# Mutating a minibinder against cytochrome c4

The target was cytochrome c4 from Betaproteobacteria.

Target sequence: MIRTTAVALLLAASLPAFAAEQAPVQLDLAKAKEIAEGLCVACHGADGNSPTSANPILAGQIPQYLYKQLSNFKSVDGKPPVRDNAIMGGMVAALSDEDMRSLAVYFSQQKMTPSVATNEKLLAEGQALWRKGDFDKGIPACAGCHGPAGAGLPVQYPRLAGQYAEYTVSQLKTFRSHERANDAEKMMRVIAGKLSDPQINAVAEYVAGLR

Starting minibinder sequence: DYEEEEIENVTVENLEEIIEELKEFAKENKLKMFFGLPKYGIISFYSDDEDDDYTVSFVVPNLIEGEPTTGYIYIIR

Modelled complex:
């Protein structure tokens, strides 16, 4: 004598799915602003416009990229973080997942004050790498993934346009050495592994002035 | 300085077909592949025509299993 309620349950089964799909992700941009002004400000500026070339500009960056980096700096279960940096690891240690998501959106909505290119001698080589890559070495055009204006492509490919040349040089070198290894499928490690130091310096200078 | 085309409704499931169509387009236009991670929606071609030097890049920046997304084609001179 099984319950004869099976027919009524079939008609009601579709309603719970709609309710579950309506649950929002909670973001707190007011809290993110407070964290940015208190914790992040010394290195990245309150709005993500870093005052120094060693620390990246975060303003106007793709939010999914920012969240990935914040979470990748964080140690989980005492294990080395996916992206190892002692300073950023310390900064994100006390942040919740909601804090990191909220910070990512907060910084992504800030207006970038881009850096400038200062070494004109590098710009022609930098532009050639950016637009066309290096066919003989199998280096793809950087613009093919990061967009022709370097604005990035959500969700994987960050904005590079206007970023400090010093920061870009450092990141390409740490990809090449595998000190930075948080890139999916080794995309940037494979590319950076093919770049010479002059090529790294040239493309980093070019993107610093790219708008 | 560049041309952009969008390909809508790219999925993990239809990506191989799209990549094969791009390879046929490349053959018809005498383009050579010089970089690719085709399972991850990345393939690049170049023209070695001395009078029309350009690259064609296809990228799917948000490829998620079970979700349709946008792919991008850039023609860059």

All structures and effects on binding described here were computed, not measured.

## 1. M33E

Binder M33, on strand 2, had no lasting contact with the target. M33E was predicted to boost binding and became the working design. E33 only grazed target F135, but neighboring binder K32 now lay against that ring, so the benefit may have been indirect.

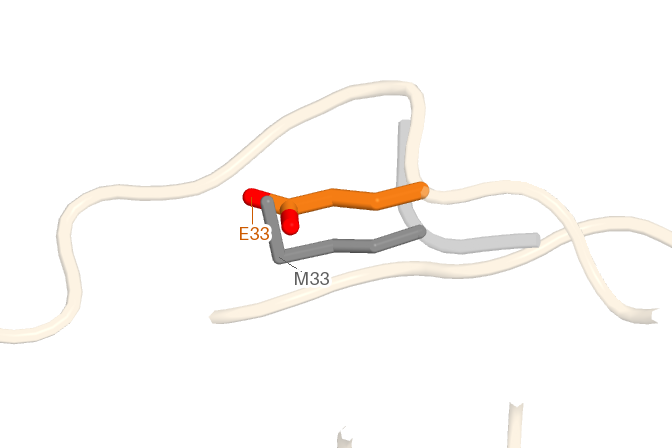
M33E, with the old side chain gray and the new one orange; target residues, blue in close-ups, are too distant to appear here. The close-ups each come from a single predicted structure, whose polar contacts are dashed; the description keeps to bonds found in a majority of the models.

## 2. F35Q

Binder F35, on strand 2, rested against target P140, V190 and I191. F35Q was a poorer predicted binder and was dropped. Q35 held none of these contacts, and binder T55 replaced K32 against target F135. The nonpolar patch probably needed a hydrophobic partner, which glutamine could not supply.

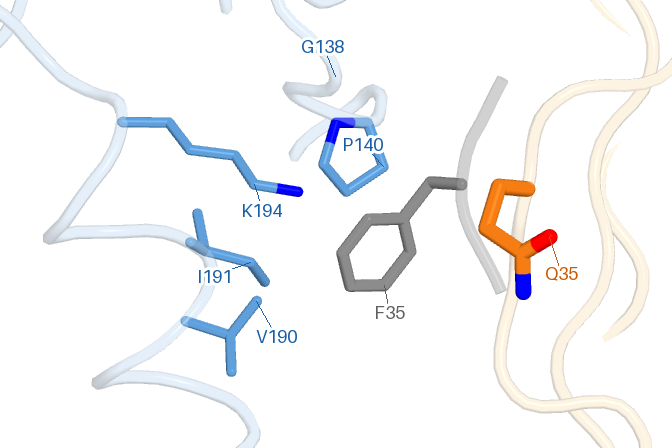
F35Q beside target P140, V190, I191 and K194.

## 3. D53A

Binder loop residue D53 lay against target K132 and formed a salt bridge with it. D53A was predicted to destabilize the complex, so D53 stayed. Alanine scarcely reached the lysine, and binder K32 lost contact with target F135. Removal of the charge pair was the likeliest cause.

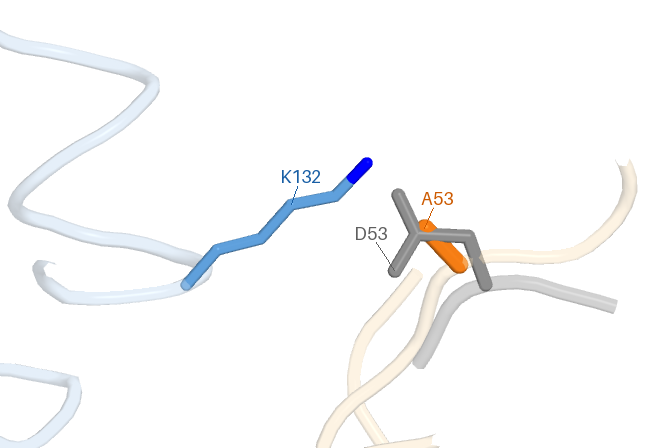
D53A beside target K132.

## 4. I42L/V60P

Binder I42, on strand 3, contacted target M187, while loop residue V60 brushed target Q156 and Y157. I42L/V60P was predicted to diminish binding greatly and was discarded. The mutant could not be placed reliably on the target. Proline may have distorted the loop, or leucine's different branching may have fitted poorly, but neither mutation was tested alone.

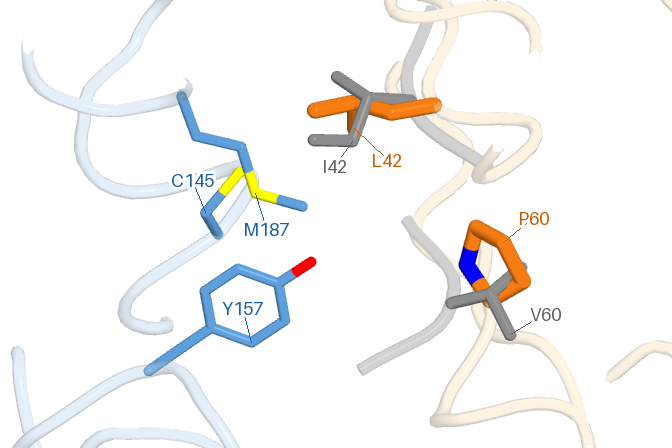
I42L/V60P with target C145, Y157 and M187.

## 5. F34Q

On strand 2, binder F34 sat against target D134, F135, I139 and P140. F34Q was predicted to stabilize the complex and joined the working design. Q34 kept the contacts with target F135, I139 and P140 and added hydrogen bonds to the backbone of target K132 and I139. Its amide probably satisfied polar backbone groups that a phenyl ring could only cover.

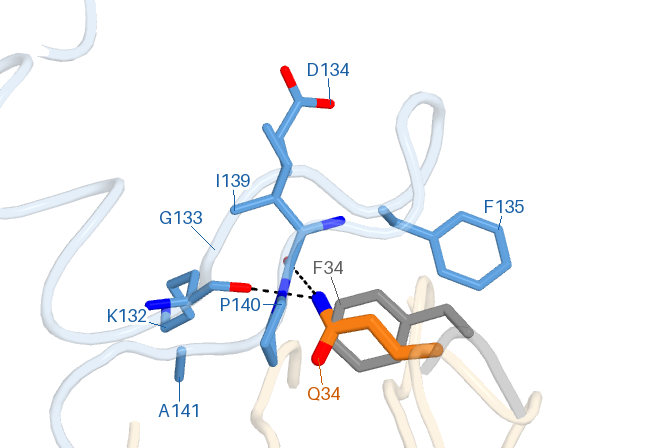
F34Q among target K132, D134, F135, I139 and P140.

## 6. L37M/E65P

Binder L37, on strand 2, only just reached target M187, and loop residue E65 had no steady partner on the target. L37M/E65P was a better predicted binder, and both mutations were carried forward. M37 settled against target E185 and M187, whereas P65 stayed off the interface. Methionine's longer, flexible side chain plausibly improved the fit, although loop stiffening by proline could also have contributed.

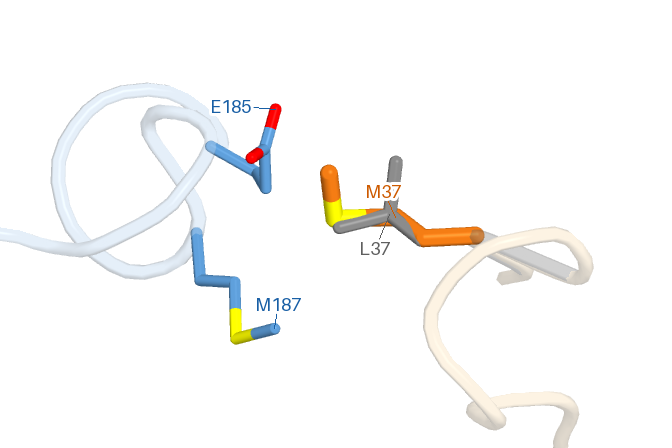
L37M near target E185 and M187, with the old binder laid onto the new pose.

## 7. N29E

Binder N29, in helix 1, made no persistent target contact. N29E left predicted binding about the same and was not kept. The binder shifted on the target, but E29 found no partner, which may explain why the added charge mattered little.

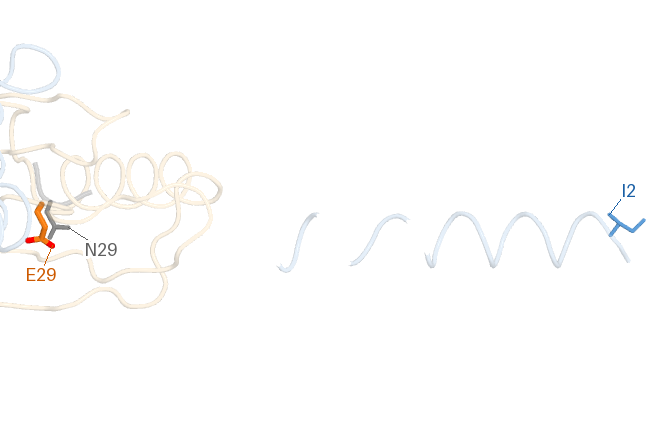
N29E with target I2.

## 8. E21L

Also in helix 1, binder E21 lightly touched target L10. E21L was a comparable predicted binder, so the working design stood. L21 formed no lasting target contact, although binder P61 gained one with target P154. A hydrophobic side chain apparently had little to grip here.

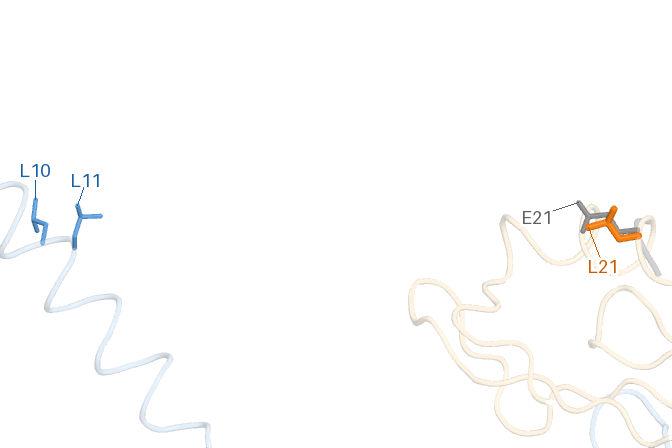
E21L with target L10 and L11.

## 9. D52S

Binder loop residue D52 made only glancing contact with target M1. The predicted stability of the complex was essentially unchanged by D52S, which was set aside. The pose moved, and S52 had no steady target contact. Unlike its salt-bridged neighbor D53, this aspartate seemed dispensable.

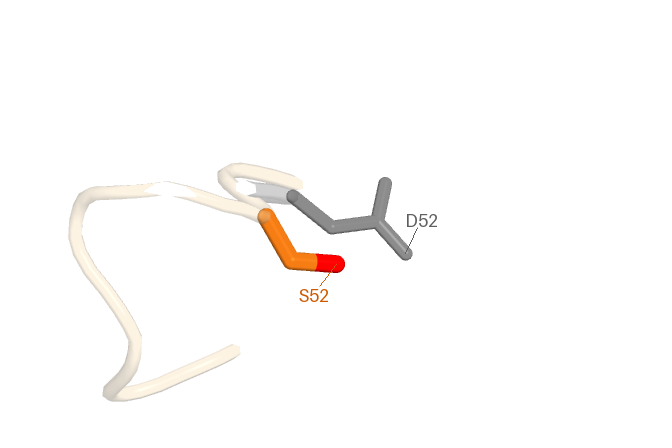
D52S, with the old binder laid onto the new pose and no target residue near enough to draw.

## 10. K32W/P61V

Binder K32, on strand 2, leaned on target F135. Binder loop residue P61 lay against target L153 and Y157 and made a backbone hydrogen bond to target Q156. K32W/P61V was a far poorer predicted binder and was rejected. No dependable bound arrangement emerged. Losing proline's rigid ring may have loosened a well-fitted loop, or tryptophan may have been too bulky; their effects could not be separated.

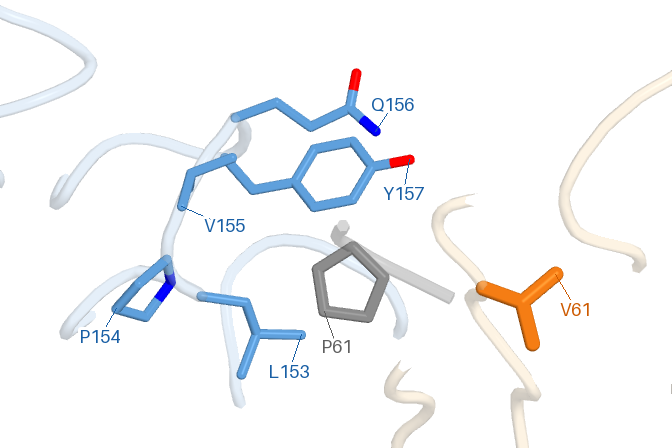
P61V with target L153, P154, V155, Q156 and Y157, the mutant laid onto the earlier design's pose.

## 11. E5Q/E21H

Binder E5, on strand 1, lacked a steady target contact, and binder E21 skimmed target L10. E5Q/E21H made no appreciable difference to predicted binding and was not adopted. Q5 grazed target A8, while H21 had no lasting partner. Both positions appeared peripheral, consistent with E21L.

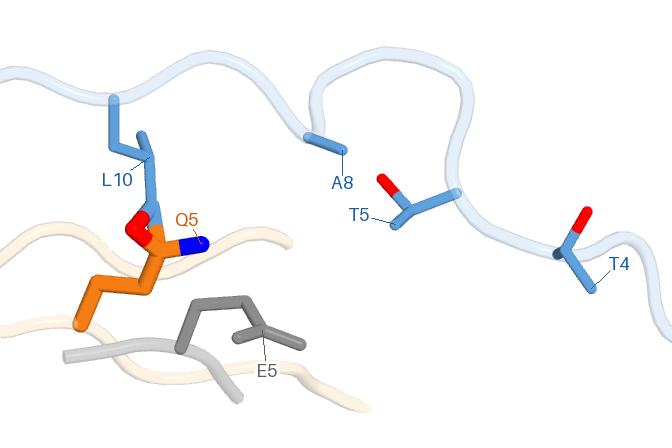
E5Q with target T4, T5, A8 and L10.

## 12. Y40D

Binder loop residue Y40 rested on target E185 and hydrogen-bonded to it. Y40D was predicted to bind about equally well, and the working design retained tyrosine. D40 still contacted target E185, but traded the hydrogen bond for a close approach of two negative charges. These contacts did not explain the absence of a penalty.

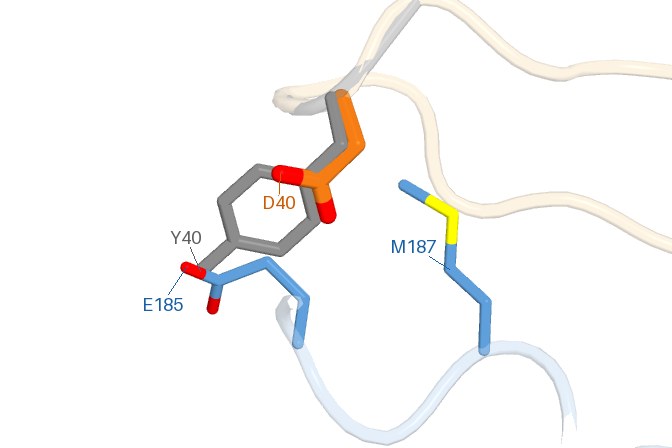
Y40D beside target E185 and M187.

## 13. T11W

Binder T11 occupied a loop without sustained target contact. T11W was predicted to diminish binding and was dropped. W11 did not engage the target either, but the pose changed. Binder Y2 lost target P148, binder E5 gained that contact and a salt bridge to target R131, and binder P61 reached target P154. The bulky ring may have acted indirectly, through a rearrangement that cost more than the new contacts returned.

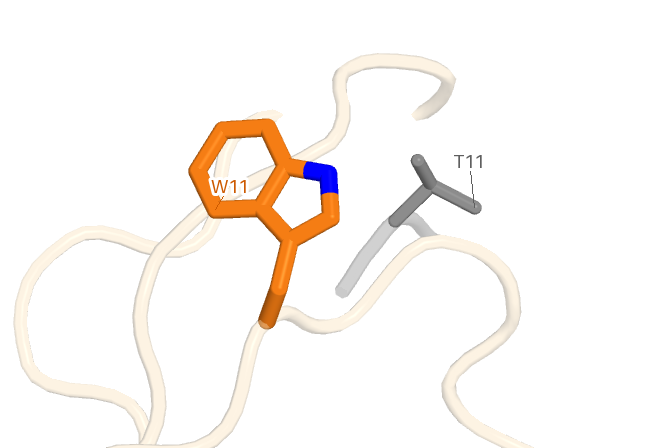
T11W, with the old binder laid onto the new pose and no target residue within drawing range.

## 14. E67K

Binder loop residue E67 had no regular contact with the target. E67K was neither a better nor a poorer predicted binder and was left out. K67 remained unengaged, while the binder shifted and its P61 met target P154. Charge at this position seemed unimportant.

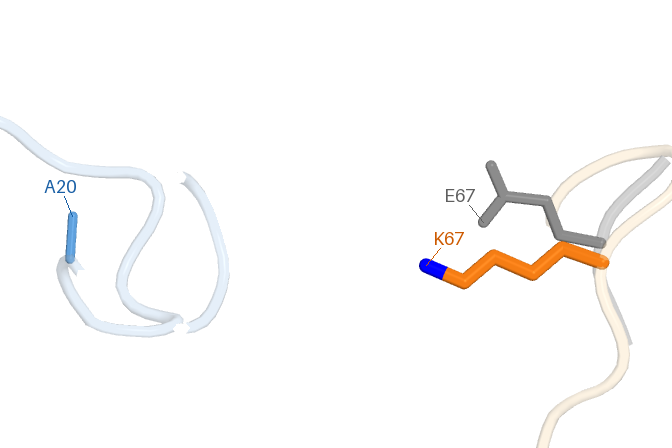
E67K with target A20.

## 15. Y46H

Binder Y46, on strand 3, lay against target F135. Y46H was predicted to boost binding and entered the working design. H46 kept the same partner as the pose adjusted. The smaller ring may have let the binder seat more comfortably, though the contacts alone did not account for the gain.

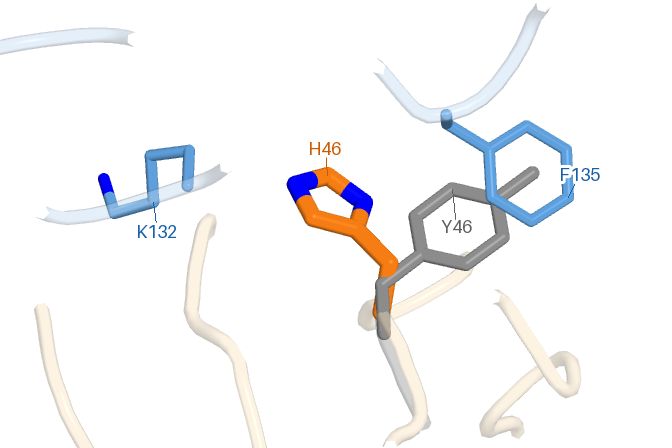
Y46H beside target K132 and F135.

## 16. S57L

Binder S57, on strand 4, sat against target G144. S57L was predicted to destabilize the complex severely, so serine stayed. The mutant had no trustworthy pose from which to read contacts. Glycine allows a very close approach to a helix, and there was probably no room for leucine.

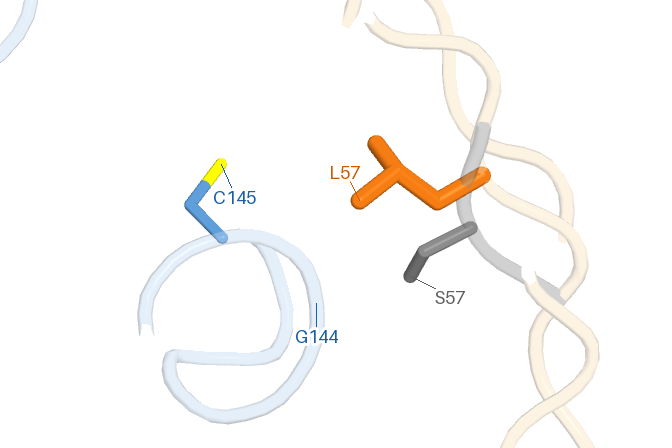
S57L beside target G144 and C145.

## The final design

The best design was mutant 15, which carried M33E/F34Q/L37M/Y46H/E65P. It was a far better predicted binder than the starting design, and its interface was modelled with confidence.

Final sequence: DYEEEEIENVTVENLEEIIEELKEFAKENKLKEQFGMPKYGIISFHSDDEDDDYTVSFVVPNLIPGEPTTGYIYIIR

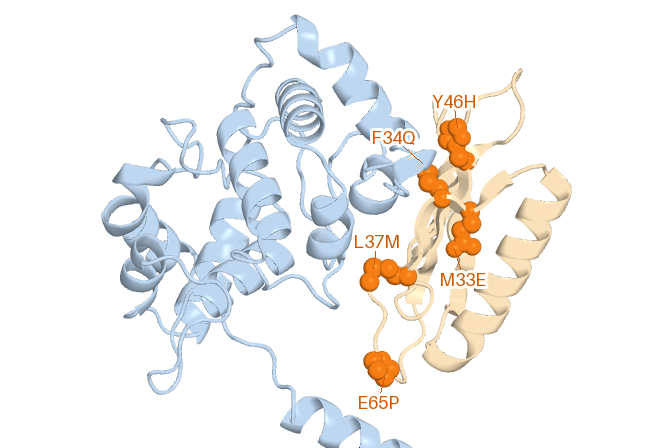
The whole final complex, with the target pale blue, the binder pale orange and side chains that differ from the start as orange spheres.

## What the predictions favored

Along binder strand 2, the predictions favored different chemistry at adjacent positions. Position 35 suited a large hydrophobic side chain against target P140, V190 and I191, while position 34 suited an amide that could hydrogen-bond to the backbone of target K132 and I139. Around target F135, the binder did better with histidine at 46 and glutamate at 33. An acidic residue at binder position 53 was favored opposite target K132. Binder M37, against target E185 and M187, was supported only in combination with P65.

On strand 4, binder position 57 appeared to need a small side chain facing target G144. The modelled interface also included binder V59, P61, Y74 and I76 over a largely nonpolar surface containing target A143, C145, P148, L153 and Y157. Binder D1 and R77 made backbone hydrogen bonds to target R131. None of these additional positions was tested alone.

The predictions argued against making binder position 35 polar, removing the charge at 53, or adding bulk at 57 or 11. They also strongly disfavored I42L/V60P and K32W/P61V as pairs. The mutations tried at binder positions 5, 21, 29, 40, 52 and 67 were tolerated but offered no predicted advantage.